Q: The target is a DUF2922 domain-containing protein from Secundilactobacillus odoratitofui.

Target sequence: MTMIPIIDSLTATLQLRFKDDEGKLHTFSFPKAAQDLPSDTVGEAMKTIAELNLFTRNGTQLYRKPVSGAYVNIKTNTIYSA

Starting nanobody, numbered sequentially: QVQLQESGGGLVQAGGSLRLSCAASGNISSIYTIGWYRQAPGKEREFVAGIDSDGPSYADSVKGRFTISRDNAKNTVYLQMNSLKPEDTAVYYCAAFDLRYFRPYWGQGTQVTVSS

Backbone model:
């Protein structure tokens, strides 16, 4: 029986983490973000988002204090199909 | 490669009105929001008004006096400024943010001066 470790897809989603005014952590996902953005680019963008109030919804500022940015990869390995 | 072109600034007496325009061109397919920011001499740049798919948002200091609107056919955002006060005097900047490349684009600014 052939076992084939097939990577059906590899997707990278840019996830940004910010603290709000109460210090609570929020995670935001950007699946359409370009791959391999430099860390400096992401860092400056997060500062801009926080300073310019770009994503204010419902009167709540969730993007107050930048914490981290990361690419999250999801690998799918189909190990059986009929 | 987004270009923003501001227009409509000038000198106006207190209580008067101005309409600012921000025309966006270039590769705008991933632009999330277009908004207005202002900076008075010696002060930090502050948010004035923005518009996205959920509608407009305003800073408290301009609510009821300023109205932001969008003409999607012209890729242009307008800021109607009524009941202007001397404290509205600033350089007004149009800004857009690209969610693909995570970078802001800024116009060059237009001066608004409100005399008493």
């Amino acid at each position: 029986m052939t076992m084939i470790p097939i990577i059906d897809s590899l997707t990278a989603t840019l996830q940004l983490r910010f603290k709000d005014d109460e210090g609570k952590l929020h995670t935001f996902s950007f699946p359409k973000a370009a791959q391999d953005l430099p860390s400096d680019t992401v860092g400056e963008a997060m500062k801009t988002i926080a300073e310019l109030n770009l994503f204010t919804r419902n009167g709540t500022q969730l993007y107050r204090k930048p914490v981290s940015g990361a690419y999250v990869n999801i690998k799918t390995n189909t190990i059986y199909s009929a | 490669q987004v270009q923003l072109q501001e227009s409509g600034g000038g000198l106006v007496q207190a209580g008067g009105s101005l309409r600012l325009s921000c025309a966006a061109s270039g590769n705008i397919s991933s632009i999330y929001t277009i908004g207005w920011y202002r900076q008075a001499p010696g002060k930090e740049r502050e948010f004035v008004a923005g518009i996205d798919s959920d509608g407009p948002s305003y800073a408290d200091s301009v609510k009821g006096r300023f109205t932001i609107s969008r003409d999607n056919a012209k890729n242009t955002v307008y800021l109607q400024m009524n009941s202007l006060k001397p404290e509205d005097t600033a350089v007004y900047y149009c800004a857009a943010f690209d969610l693909r490349y995570f970078r802001p684009y800024w116009g060059q600014g237009t001066q608004v001066t409100v005399s008493s």

All structures and binding effects here are computed and would need experiments to confirm them.

What does Phe97→Tyr do in the nanobody's CDR3?

A: Computed binding goes down. Phe97 rests against the target's Ala45, Ile49, Leu54 and Phe55. A hydroxyl may be hard to accommodate among these nonpolar groups, though the mutant has no reliable pose to show it.

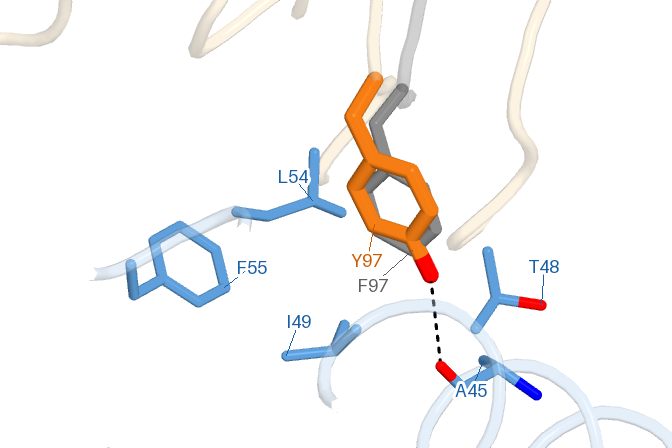
Phe97→Tyr near the target's Ile49, Leu54 and Phe55, with the old side chain gray, the new one orange and target residues blue. Dashes in these pictures mark polar contacts in a single prediction; a bond that most other predictions lack is treated as absent in the text.

Q: And Phe97→Trp?

A: This is also expected to hurt. Tryptophan may be too bulky for that hydrophobic patch, but its placement is again uncertain. The starting design remains the parent.

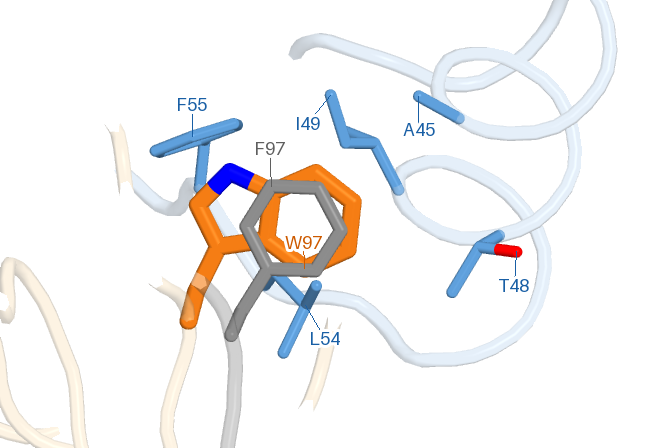
Phe97→Trp beside the target's Ala45, Ile49, Leu54 and Phe55.

Q: What about Leu99→Phe with Phe102→Ile, both in CDR3?

A: Computed binding goes up sharply, and this mutant becomes the parent. Phe99 keeps leucine's contacts with the target's Phe30 and Phe55 and adds Phe28, plausibly completing an aromatic cluster. The smaller Ile102 gives up the target's Leu16 and Leu37 but retains Leu14, Phe30, Ala33 and Ala45. Elsewhere, the binder's Phe47 gains the target's Leu54, which Phe97 leaves. This mutant alone cannot divide the credit between its mutations.

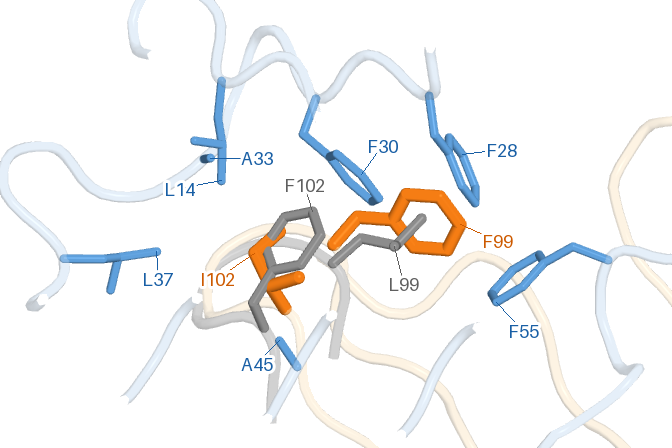
Leu99→Phe and Phe102→Ile among the target's Leu14, Phe28, Phe30 and Phe55.

Q: How does Thr33→Val in CDR1 fare?

A: It is computed to be unfavorable. Thr33 lies against the target's Leu54 and Phe55, whereas valine makes no lasting contact. The pose shifts, and the binder's Phe97 and Phe99 both lose the target's Phe55. Extra hydrophobicity alone is apparently not what this position needs.

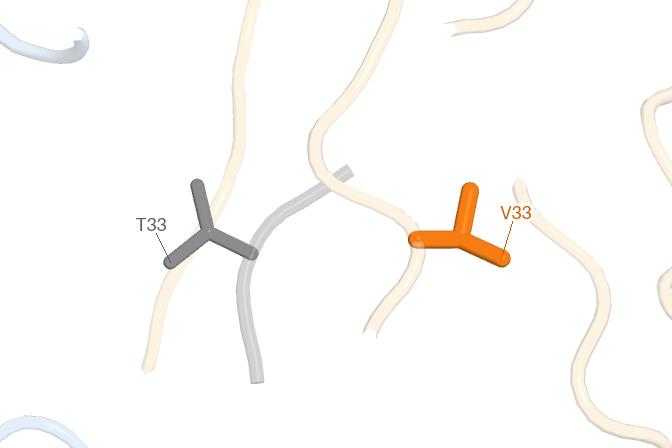
Thr33→Val, with the old binder overlaid on the new pose.

Q: What happens with Arg100→Lys in CDR3?

A: Computed binding holds about steady, so the parent stays. Both residues touch the target's Ala34 and form a backbone-to-backbone hydrogen bond with it, which a side-chain swap can readily preserve.

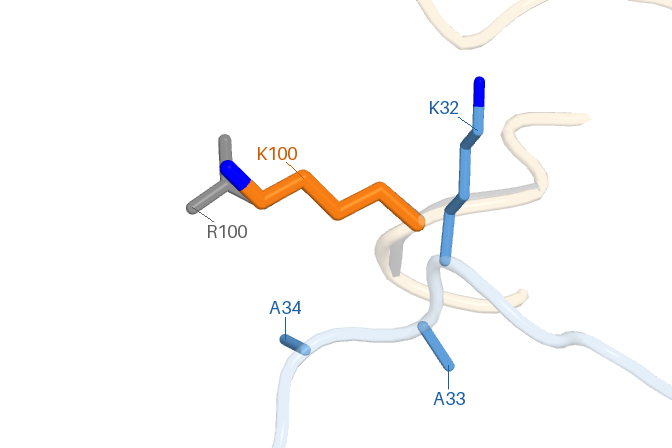
Arg100→Lys near the target's Lys32, Ala33 and Ala34.

Q: And Tyr101→Asn together with Ile102→Arg?

A: The pair is expected to hurt badly. The binder adopts another pose, in which Asn101 lacks tyrosine's contact with the target's Ala34. Arg102 lies against the target's Glu44 and Ala45, abandoning Leu14, Phe30 and Ala33. A charged group probably suits isoleucine's nonpolar site poorly.

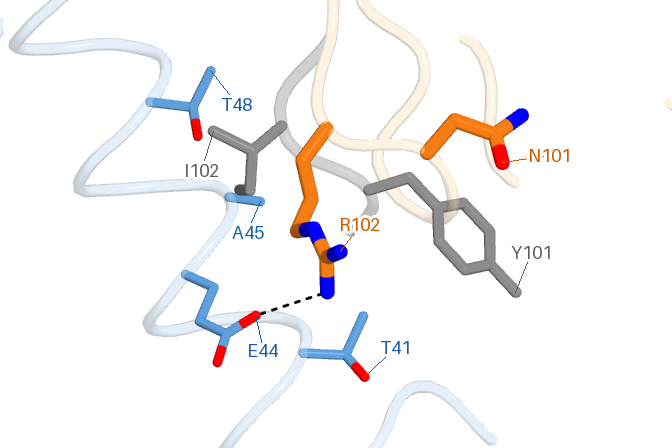
Tyr101→Asn and Ile102→Arg, with the target's Glu44 and Ala45 and the old binder overlaid on the new pose.

Q: What do Ile34→Val and Gly35→Glu do in CDR1?

A: Computed binding goes down steeply. Both original residues only graze the target's Leu54. Val34 loses that touch, while Glu35 presses against the leucine, a poor partner for a carboxylate. The binder's Phe47 loses Leu54, and its Tyr37 switches its hydrogen bond from the backbone of the target's Leu52 to that of Asn53. Either mutation could contribute.

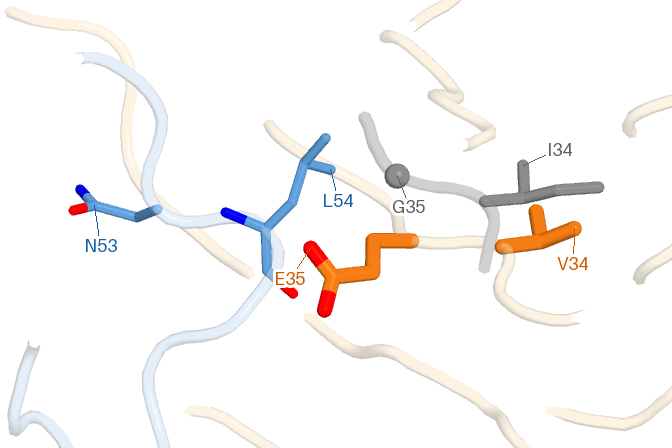
Ile34→Val and Gly35→Glu with the target's Asn53 and Leu54.

Q: What about Tyr101→Asn alone?

A: It is computed to be roughly neutral and is not kept. The contact with the target's Ala34 disappears and the pose differs, which makes comparison less certain. Still, this points to Arg102 as the main liability in the earlier pair.

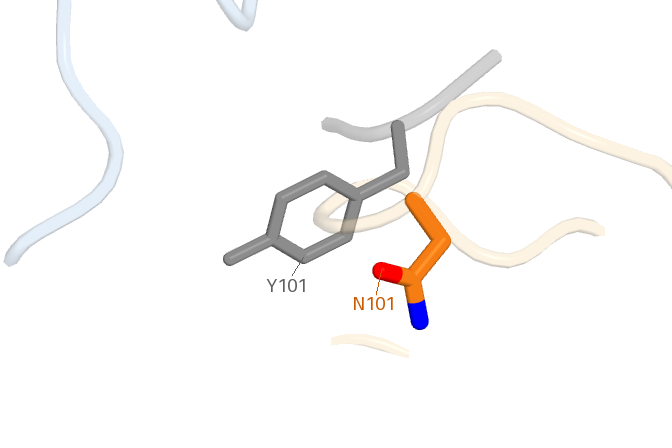
Tyr101→Asn, with the old binder overlaid on the new pose.

Q: How about Tyr32→Trp in CDR1 with Phe99→Leu?

A: Together they are computed to be strongly unfavorable. Tyr32 merely brushes the target's Lys32, and tryptophan finds no stable partner. Leu99 keeps the target's Phe30 but loses Phe28 and Phe55. That lost packing seems the likelier cause, though the pair cannot establish it.

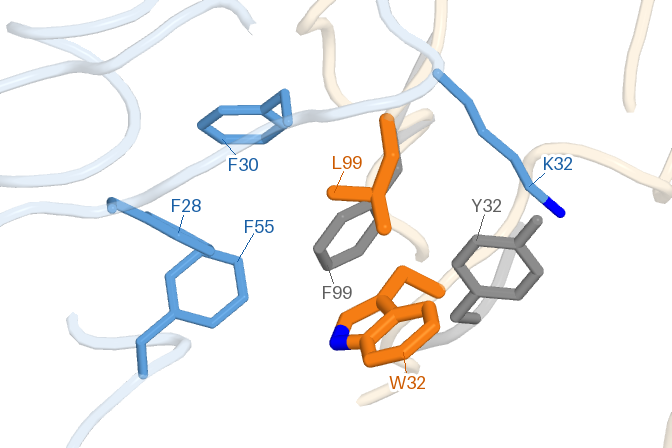
Tyr32→Trp and Phe99→Leu near the target's Phe28, Phe30, Lys32 and Phe55.

Q: And Phe97→His?

A: Expect it to hurt considerably. In this parent, Phe97 sits among the target's Phe30, Ile49, Leu52 and Phe55. The histidine mutant yields no dependable pose, but a polar ring is plausibly a poor match for such oily surroundings.

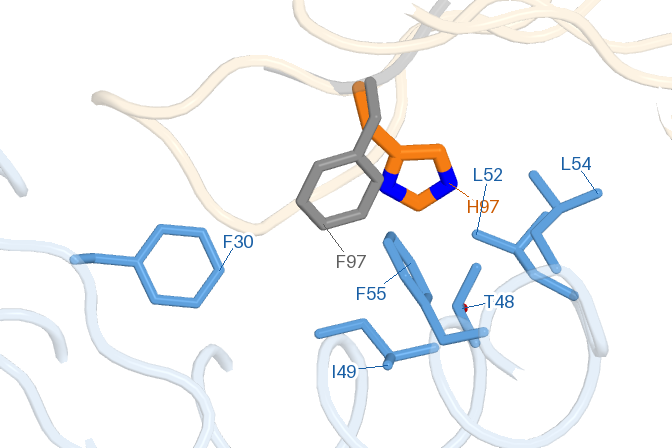
Phe97→His near the target's Phe30, Ile49, Leu52 and Phe55.

Q: What comes of Gly50→Trp in CDR2 combined with Phe97→Trp?

A: Computed binding goes down. Glycine skims the target's Leu54, and the much larger Trp50 still only skims Leu54 and Phe55. Trp97 keeps the target's Ile49 and Phe55 but trades Phe30 and Leu52 for Ala45 and Leu54. The binder's Thr33 and Phe47 lose Leu54 while Tyr37 gains it, so the added bulk seems to rearrange the packing without improving it.

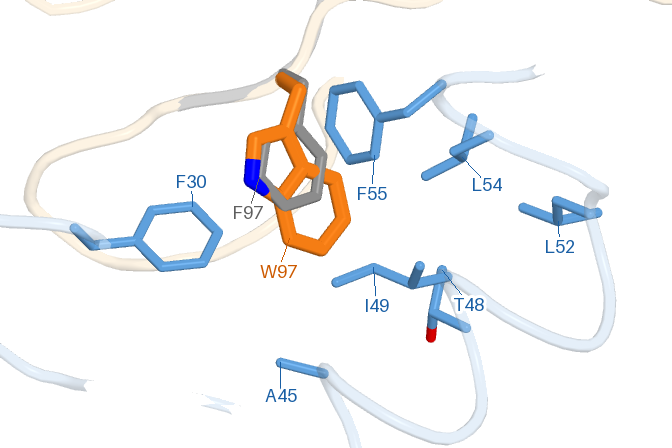
Phe97→Trp among the target's Ala45, Ile49, Leu54 and Phe55.

Q: What does Gly35→Ser do?

A: The mutation is computed to be unfavorable. Serine loses glycine's light touch on the target's Leu54, which exchanges the binder's Thr33 and Phe47 for Tyr37 and Phe97. Given the glutamate mutant too, this spot may be best left without a side chain.

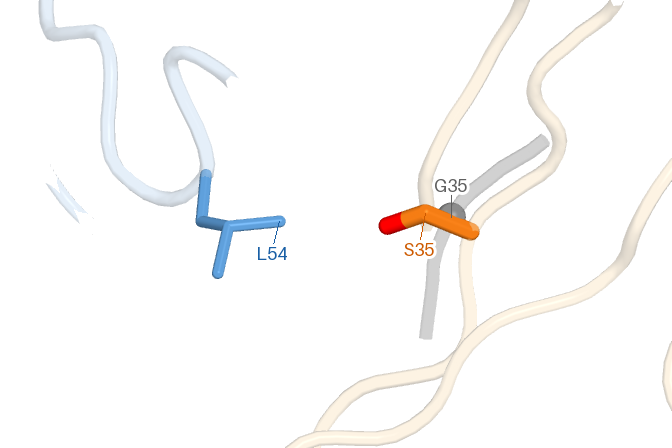
Gly35→Ser beside the target's Leu54.

Q: And Tyr32→Glu?

A: Computed binding hardly moves, and the parent is unchanged. Like tyrosine, glutamate makes only marginal contact with the target's Lys32. The opposite charges form no salt bridge in the model.

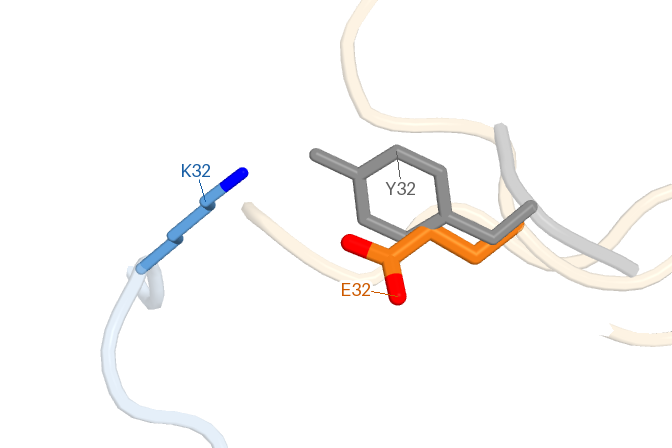
Tyr32→Glu near the target's Lys32.

Q: What about Thr33→Ala?

A: This is expected to help greatly, and the mutant becomes the parent. Alanine touches the target's Leu54 and Phe55 just as threonine does, so new contacts do not explain the gain. Since valine is unfavorable here, a small, unbranched side chain may simply fit better than a branched one.

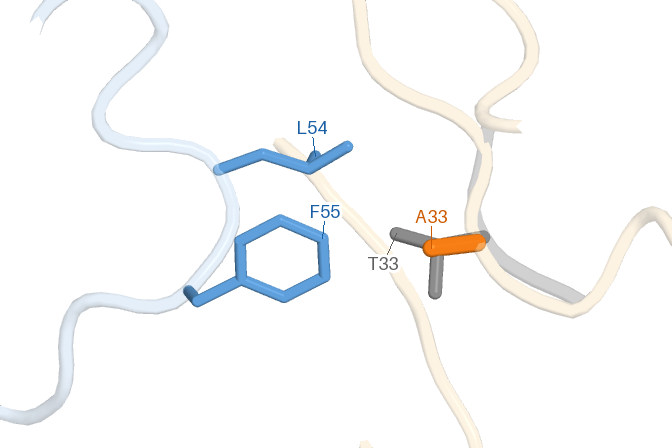
Thr33→Ala against the target's Leu54 and Phe55.

Q: How does Ile34→Phe fare?

A: Computed binding goes up, so it is carried into the parent. Both residues scarcely reach the target's Leu54, and the binder's Ala33 even loses that contact. The interface offers no clear explanation, though an effect on the nanobody's own packing is possible.

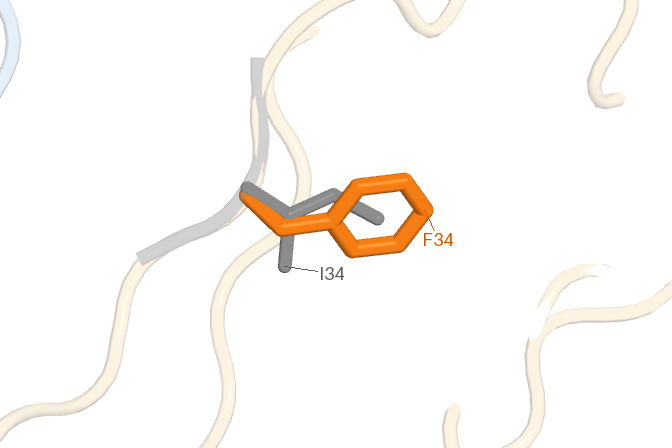
Ile34→Phe in the binder.

Q: And Phe99→Leu by itself?

A: Computed binding goes down by a wide margin. Leucine again keeps the target's Phe30 while losing Phe28 and Phe55, and the binder's Ala33 slips from Phe55 to Leu54. This isolates position 99 and supports the inference that its ring matters for bridging the target's phenylalanines.

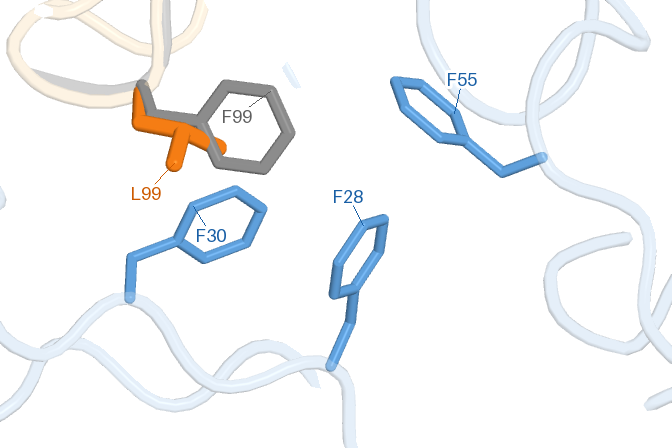
Phe99→Leu beside the target's Phe28, Phe30 and Phe55.

Q: Which design comes out best overall?

A: The one carrying Thr33→Ala, Ile34→Phe, Leu99→Phe and Phe102→Ile. Its computed binding is far above that of the start, and its interface is predicted with confidence.

Its sequence: QVQLQESGGGLVQAGGSLRLSCAASGNISSIYAFGWYRQAPGKEREFVAGIDSDGPSYADSVKGRFTISRDNAKNTVYLQMNSLKPEDTAVYYCAAFDFRYIRPYWGQGTQVTVSS

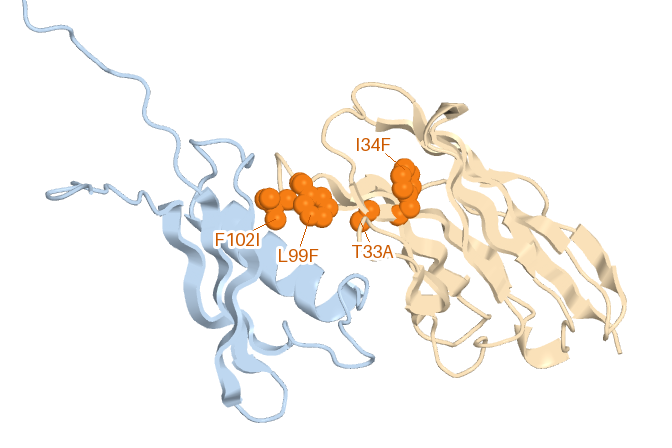
The final complex, with the target pale blue, the binder pale orange and the side chains that differ from the start as orange spheres.

Q: What does this target want from a binder?

A: The predictions favor closely fitted nonpolar side chains, mainly from CDR3. The binder's Phe97 meets the target's Ile49, Leu52 and Phe55, and its Phe99 spans the target's Phe28, Phe30 and Phe55. Position 102 suits a hydrophobic residue such as isoleucine against the target's Leu14, Phe30 and Ala45. In CDR1, the predictions prefer a small alanine at 33, phenylalanine at 34 and glycine at 35.

Around this core, the binder's Tyr37, Phe47 and Trp106 cover the target's Leu52 to Leu54, and its Pro104 rests on the target's Thr48. Tyr37 and residue 100 add hydrogen bonds to the target's backbone. Binder positions 32, 100 and 101 each tolerate the single substitution tried.

The predictions argue against larger or more polar rings at 97, leucine at 99, valine at 33, polar side chains at 35 and, probably, a charge at 102.